Interviewer: The starting design is an 80-residue minibinder: QENEEEELEKIFLYFLYLVSKIYKYFKKRGNEEKFERVLKKYAKKFEKAENAEEFEDRLDELLEALSSLGFSFADLRELQ

Its target is a gammaproteobacterial coenzyme Q-binding protein COQ10 START domain-containing protein: MLIKKEAIVLKDRKTVFNIVNRVDLYKNFVPYCVESKIIFEEHNEMEAKLNFNLKGLTTSFTTRNTIKENEFIDMKLVDGPFKKLDGRWEFKEVDNKTIIFLTVNYEAENKIVEYTVTKSLEKITNYLVSAFVSESMK

Predicted structure:
């Protein structure tokens, strides 16, 4: 399943990129994120762990991120509740503004589960983009 | 920050994770097909829910239906 979102942020590309790339700060503005840590970082690669608390259910996501500074961030789920959950952020600067693109590639092990949760994942993706736009505009 | 928007985000995240975990629970026990049959009854109802309360009501109904297949809230420890 493929989800694509885009948004315009009235900030330069470097500022927006840095907000998305500072995974260790997500607990401060990403909804329901209660812990965010960079486990390992080396040049253009990073491994991060995010913990969410949802009505008493604690969940953990581990991602391996690959970046090209100010251009893209690829996030691959290394450990979590899905067969595949990959994200790619792209940043383009136009007239002192930034257009962000988020592509999410999602697979569940079961097609009925995948169908049932796809709409919720699309809505969550919208909220996530909104959170980053809002944080970038501060 | 709007309370209603926050509640919708909360329930969507809860739903996404909970359904995925319950699927793994049934698959581990060889009961995947039974889970699929119950879930199909509710998939369209989840799409039609317009607020967090309606969505939670549909989720509660799903969990009640799954209890007839042997799933219980005592098993929630295995989902975490």
């Amino acid at each position: 399943m493929l989800i694509k979102k885009e948004a315009i942020v009235l900030k330069d590309r470097k500022t927006v990129f840095n907000i998305v790339n500072r995974v260790d700060l997500y607990k401060n503005f990403v909804p329901y994120c209660v812990e965010s840590k960079i486990i390992f970082e080396e040049h253009n690669e990073m491994e991060a762990k995010l913990n969410f608390n949802l009505k008493g259910l604690t969940t953990s996501f581990t991602t391996r991120n690959t970046i090209k500074e100010n251009e893209f961030i690829d996030m691959k789920l290394v450990d979590g509740p899905f067969k595949k959950l990959d994200g790619r952020w792209e940043f383009k600067e136009v007239d002192n503004k930034t257009i962000i693109f988020l592509t999410v590639n999602y697979e569940a092990e079961n097609k009925i589960v995948e169908y049932t949760v796809t709409k919720s994942l699309e809505k969550i993706t919208n909220y996530l983009v909104s959170a980053f736009v809002s944080e970038s505009m501060k | 920050q709007e309370n209603e928007e926050e509640e919708l985000e909360k329930i969507f995240l809860y739903f996404l994770y909970l359904v995925s975990k319950i699927y793994k629970y049934f698959k581990k026990r060889g009961n995947e097909e039974k889970f699929e049959r119950v879930l199909k009854k509710y998939a369209k109802k989840f799409e039609k829910a317009e607020n967090a309360e309606e969505f939670e009501d549909r989720l509660d109904e799903l969990l009640e239906a799954l209890s007839s297949l042997g799933f219980s809230f005592a098993d929630l420890r295995e989902l975490q």

How does the binder sit?

Designer: Its first helix lies between the target's Leu54 to Thr59 stretch and the target helix spanning Ile112 to Tyr127. Its second helix covers the beginning of that target helix. All structures and binding effects here are computed, with no experimental measurements.

Interviewer: Tell me if mutating the binder's Glu47 to Arg compromises predicted binding.

Designer: It doesn't; it strengthens it, making this variant the current lead. Glutamate hydrogen-bonds to target Tyr115 and touches Lys119. Arginine packs against both and hydrogen-bonds to Tyr115's backbone and to Thr118, while its own backbone bonds to Lys119. Its longer reach probably helps.

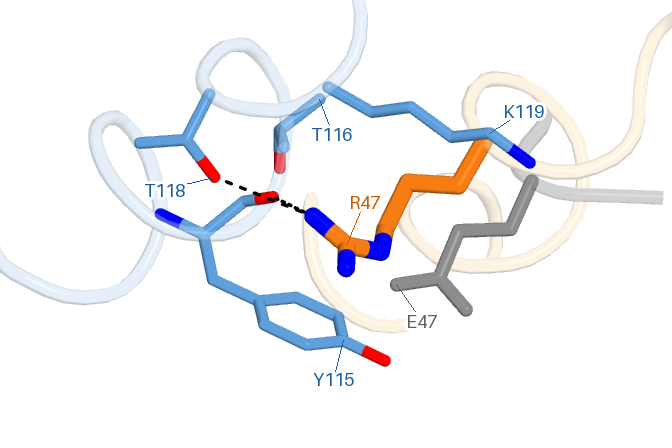
Glu47 to Arg beside target Tyr115, Thr118 and Lys119, with the old side chain gray, the new orange and the target blue. Only one of the repeated predictions is pictured each time, with dashes for its possible hydrogen bonds; the discussion ignores those that don't recur across predictions.

Interviewer: Would Phe15 to Thr with Lys40 to Leu give me a better binder?

Designer: No, a worse one is predicted. Phe15 rests on target Thr116 and Val117, whereas threonine only grazes the helix. Position 40 touches target Ile112 either way, so the lost ring is the likelier cause.

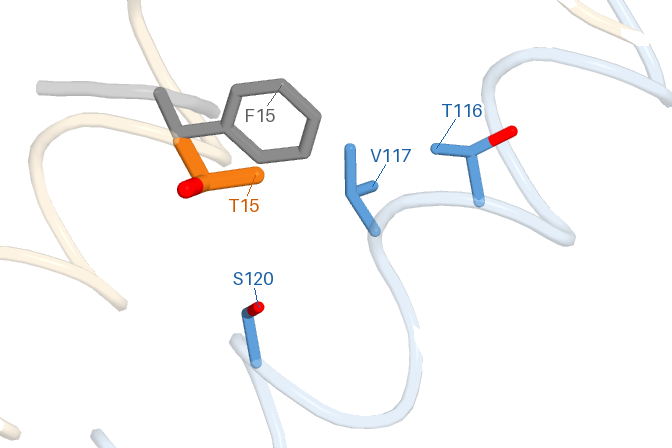
Phe15 to Thr near target Thr116, Val117 and Ser120.

Interviewer: What's the binding outcome of Glu9 to Gln with Ser20 to Ile?

Designer: No meaningful shift is predicted, so the current lead stays. Glutamine lies against target Tyr127 as glutamate does. Isoleucine keeps serine's contact with target Phe82 but loses Pro81.

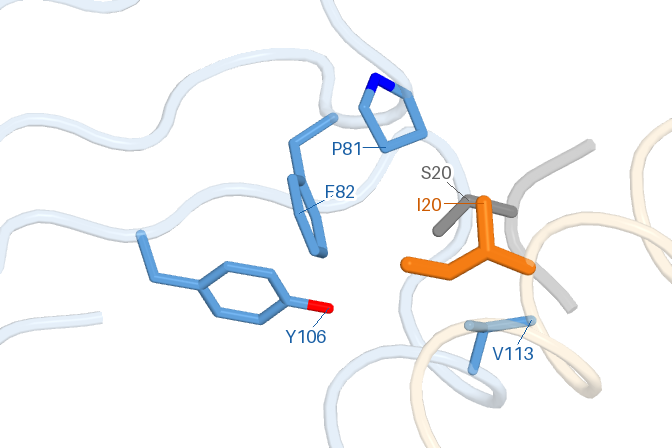
Ser20 to Ile near target Pro81 and Phe82.

Interviewer: Say whether Tyr14 to Gly with Lys27 to Ala raises binding.

Designer: It doesn't; it lowers predicted binding. Glycine gives up most of tyrosine's packing on target Leu54 and Leu57, and tends to destabilize helices. Alanine removes the salt bridge to target Glu109. Either loss could matter.

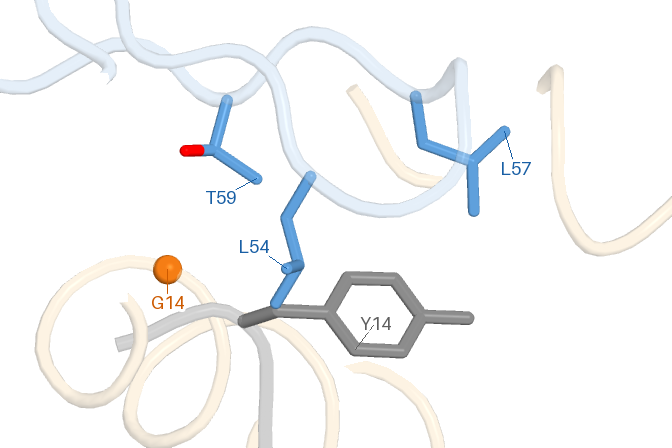
Tyr14 to Gly near target Leu54 and Leu57.

Interviewer: Could Leu16 to Phe with Glu36 to Leu cost the binder some grip?

Designer: No, the modelled grip tightens, and this becomes the current lead. Phenylalanine keeps leucine's contacts with target Phe82, Tyr106 and Val117, and adds Leu85, Leu121 and Ile124. Leu36 gives up a hydrogen bond to target Asn110 but still packs there and on Ile112. Both plausibly suit their greasy neighbors, so neither gets sole credit.

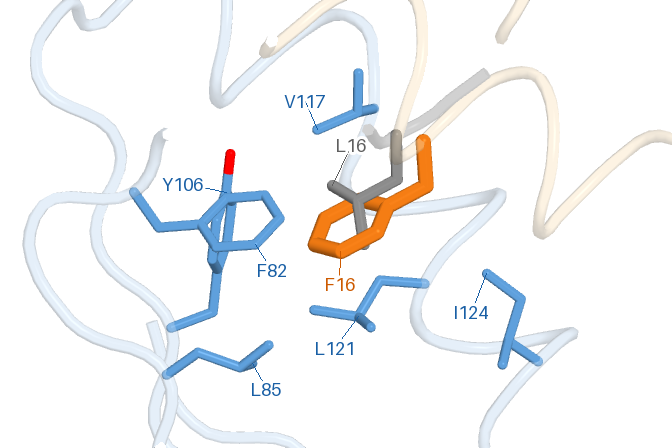
Leu16 to Phe among target Phe82, Leu85, Val117, Leu121 and Ile124.

Interviewer: Tell me if Asn3 to Thr with Ser20 to Ile compromises binding.

Designer: Yes, predicted binding is compromised. Position 3 has no lasting target contact either way, and position 20 still touches target Pro81 and Phe82. Binder Phe16 loses target Leu85, but the contacts offer no clear explanation.

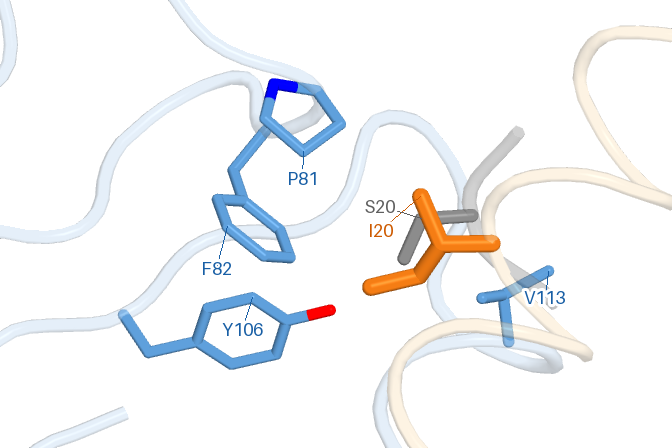
Ser20 to Ile beside target Pro81 and Phe82.

Interviewer: Would ordering Glu9 to Gln with Tyr17 to Met get me a better binder?

Designer: Yes, by prediction, and it becomes the current lead. Tyrosine touches target Thr59 and Phe61; methionine lies along Leu54, Leu57, Thr58 and Thr59. Binder Lys21 also gains a hydrogen bond to target Thr58's backbone. Gln9 keeps target Tyr127 but leaves Pro31 and Tyr32. Flexible methionine may fit the strand better, though its effect isn't isolated.

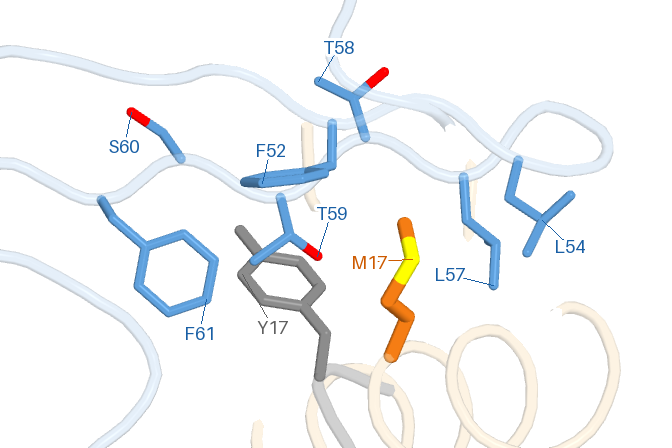
Tyr17 to Met beside target Leu54, Leu57, Thr58, Thr59 and Phe61.

Interviewer: What happens to binding with Tyr23 to Ser and Gln80 to His?

Designer: A predicted reduction. Tyrosine spans target Glu109, Asn110 and Val113, while little serine reaches only Val113. Histidine picks up target Ser60, which apparently doesn't compensate.

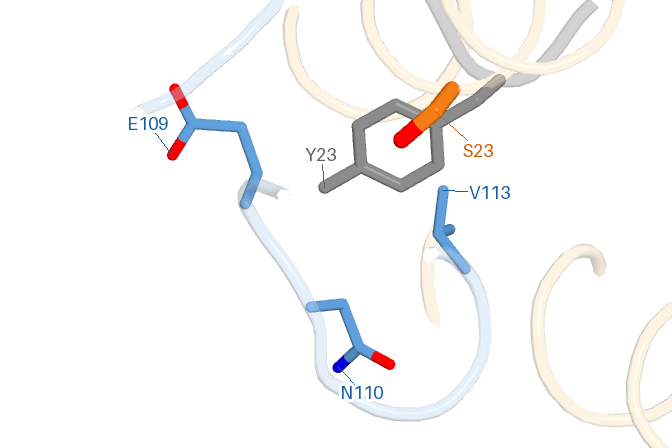
Tyr23 to Ser near target Glu109, Asn110 and Val113.

Interviewer: Say whether Tyr14 to Phe raises binding.

Designer: It doesn't; computed binding falls. The ring still packs on target Leu54 and Leu57 but loses Lys55. Only the hydroxyl is removed, so that polar tip seems useful, although no hydrogen bond from it appears.

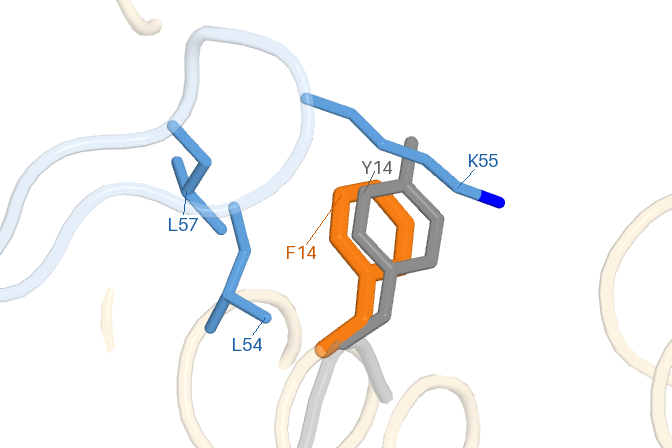
Tyr14 to Phe beside target Leu54, Lys55 and Leu57.

Interviewer: Could Leu36 to Phe weaken the binder's hold?

Designer: Yes, the predicted hold loosens greatly. Phenylalanine keeps target Asn110 but trades Ile112 for Val113, and binder Phe16 loses target Pro81 and Val117 while finding other partners. The bulky ring may push the binder out of position.

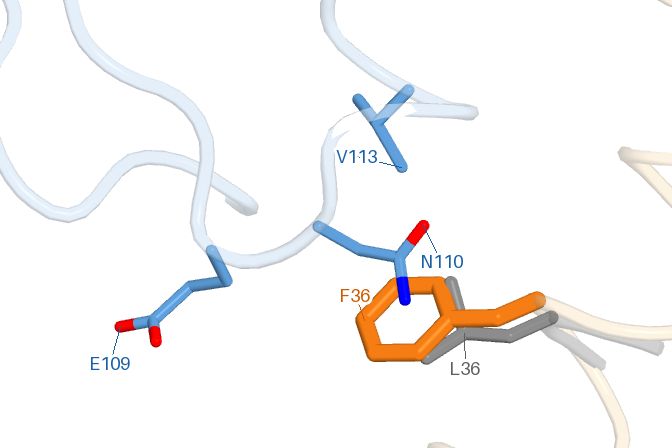
Leu36 to Phe near target Asn110 and Val113, with the old binder laid onto the new pose.

Interviewer: Tell me if Lys10 to Ile with Ile11 to Ala compromises binding.

Designer: Yes, in the model it does. Ile10 keeps target Tyr32 and adds Lys55, while position 11 stays essentially off the target. However, binder Tyr14 loses target Lys55 and binder Met17 loses target Leu57, so the new contact may come at its neighbors' expense.

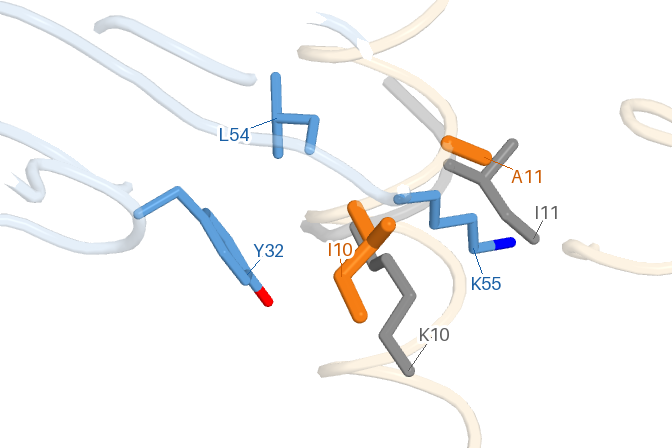
Lys10 to Ile and Ile11 to Ala near target Tyr32, Leu54 and Lys55.

Interviewer: Would Lys10 to Leu with Phe16 to Thr give me a better binder?

Designer: No, a worse one is expected. Leu10 adds target Leu54 and Lys55 to its Tyr32 contact, but Thr16 loses target Pro81 and Leu121. Threonine probably underfills that hydrophobic pocket, though the lysine's removal could contribute.

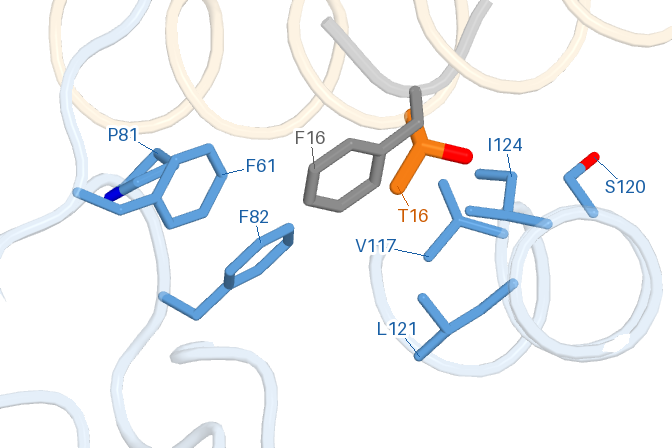
Phe16 to Thr among target Pro81, Phe82, Val117, Leu121 and Ile124.

Interviewer: What's the binding outcome of Phe15 to Ala with Phe16 to Tyr?

Designer: A large predicted reduction. Alanine abandons target Thr116 and Val117. Tyrosine hydrogen-bonds to target Pro81's backbone but loses Ile124. The missing ring, a hydroxyl in greasy surroundings, or both could be responsible.

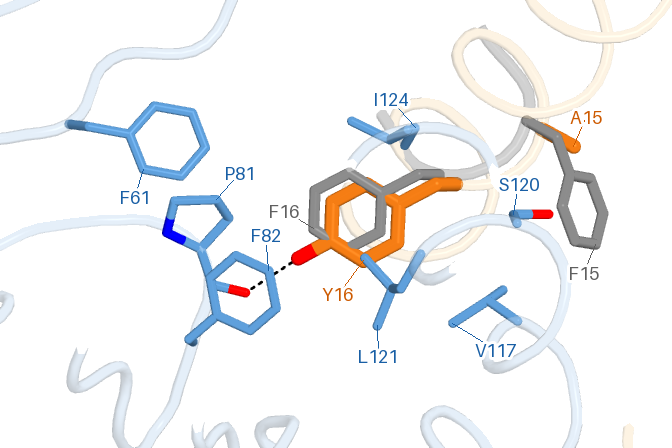
Phe16 to Tyr and Phe15 to Ala near target Pro81, Phe82, Val117 and Ile124.

Interviewer: Say whether Glu32 to Asp with Phe55 to Tyr raises binding.

Designer: It doesn't; the prediction drops. The shorter aspartate loses a faint contact with target Asn110. Tyr55, on the binder's third helix, replaces a brush against target Ser120 with a hydrogen bond to Lys119. Meanwhile binder Phe15 loses target Val117, so disturbed central packing may outweigh that bond.

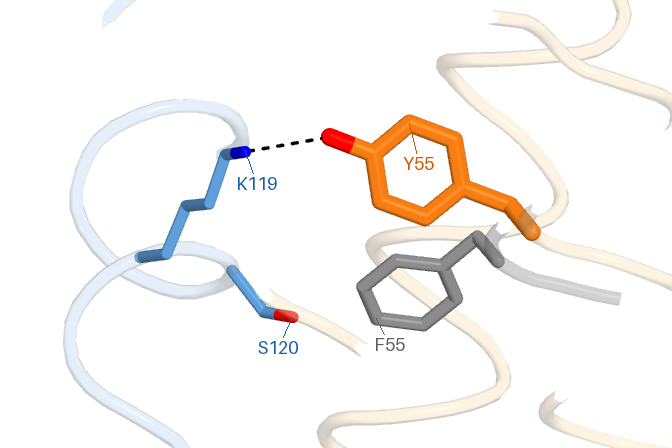
Phe55 to Tyr near target Lys119 and Ser120.

Interviewer: Could Val19 to Trp with Arg47 to Glu cost some grip?

Designer: Yes, the modelled grip loosens sharply. Glutamate still hydrogen-bonds to target Tyr115 but lacks arginine's packing there and the backbone bond to Lys119, consistent with the earlier preference for arginine. Tryptophan adds target Val113 and Thr116 to valine's Val117 contact, yet may crowd the helix.

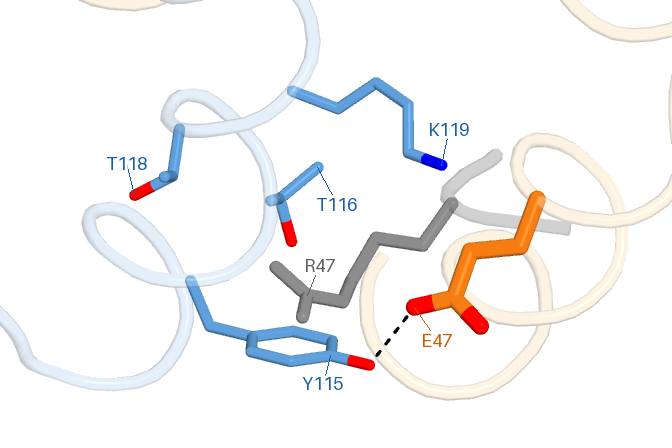
Arg47 to Glu beside target Tyr115 and Lys119.

Interviewer: Tell me if Glu56 to Arg compromises binding.

Designer: No, predicted binding is intact but about the same, so the current lead stays. Neither side chain keeps hold of the target here, which probably explains why reversing the charge matters little.

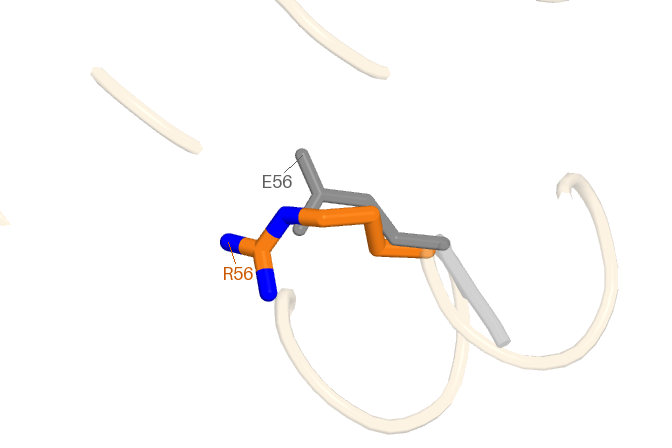
Glu56 to Arg, with no target residue close enough to draw.

Interviewer: Would ordering Phe16 to His with Met17 to Ile get me a better binder?

Designer: No, a far worse one is predicted. His16 gains target Tyr106 but loses Pro81 and Ile124, placing a polar ring among hydrophobic residues. Branched Ile17 keeps target Leu57 and Thr59 but loses Leu54 and Thr58. Both may fit poorly.

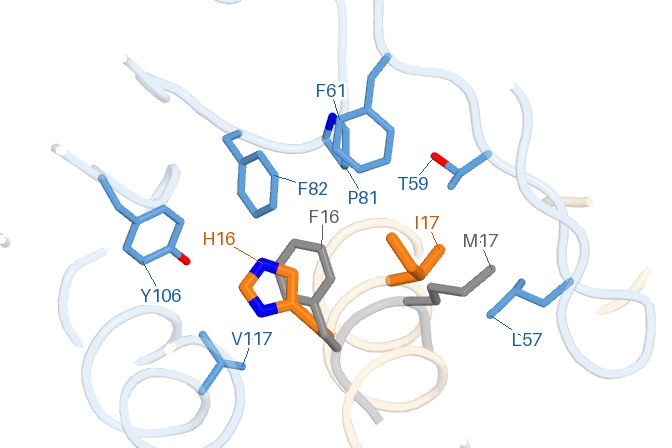
Phe16 to His and Met17 to Ile near target Leu57, Thr59, Pro81 and Phe82.

Interviewer: Which design comes out best overall?

Designer: The one carrying Glu9 to Gln, Leu16 to Phe, Tyr17 to Met, Glu36 to Leu and Glu47 to Arg. It is predicted to bind far better than the start, with a confidently modelled interface: QENEEEELQKIFLYFFMLVSKIYKYFKKRGNEEKFLRVLKKYAKKFRKAENAEEFEDRLDELLEALSSLGFSFADLRELQ

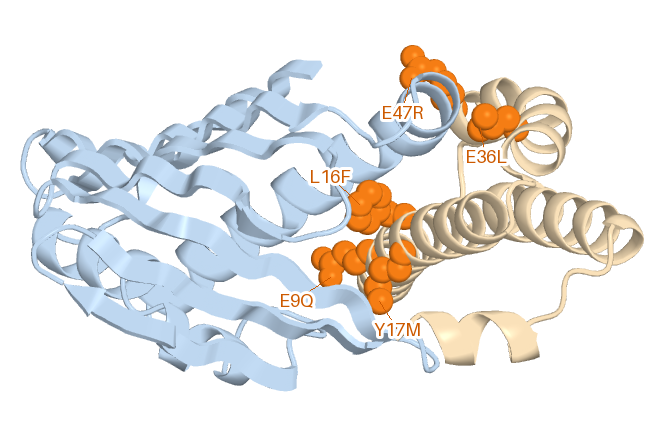
The whole final complex, with the target pale blue, the binder pale orange and the changed side chains as orange spheres.

Interviewer: What does this target want from a binder?

Designer: The predictions favor a hydrophobic first helix, with Phe16 in the pocket around target Phe82, Val117 and Leu121, Phe15 against the target helix, and flexible Met17 along the strand. Tyr23 covers target Glu109 to Val113. These preferences come from paired mutations, so they are less certain.

Single mutations support tyrosine over phenylalanine at binder position 14, leucine over phenylalanine at 36, and arginine over glutamate at 47. The predictions discourage shrinking the interface aromatics, putting polar groups at 16, adding bulk at 36 and possibly 19, or replacing Lys10 with a hydrophobic residue. An extra contact may not pay if the central packing slips.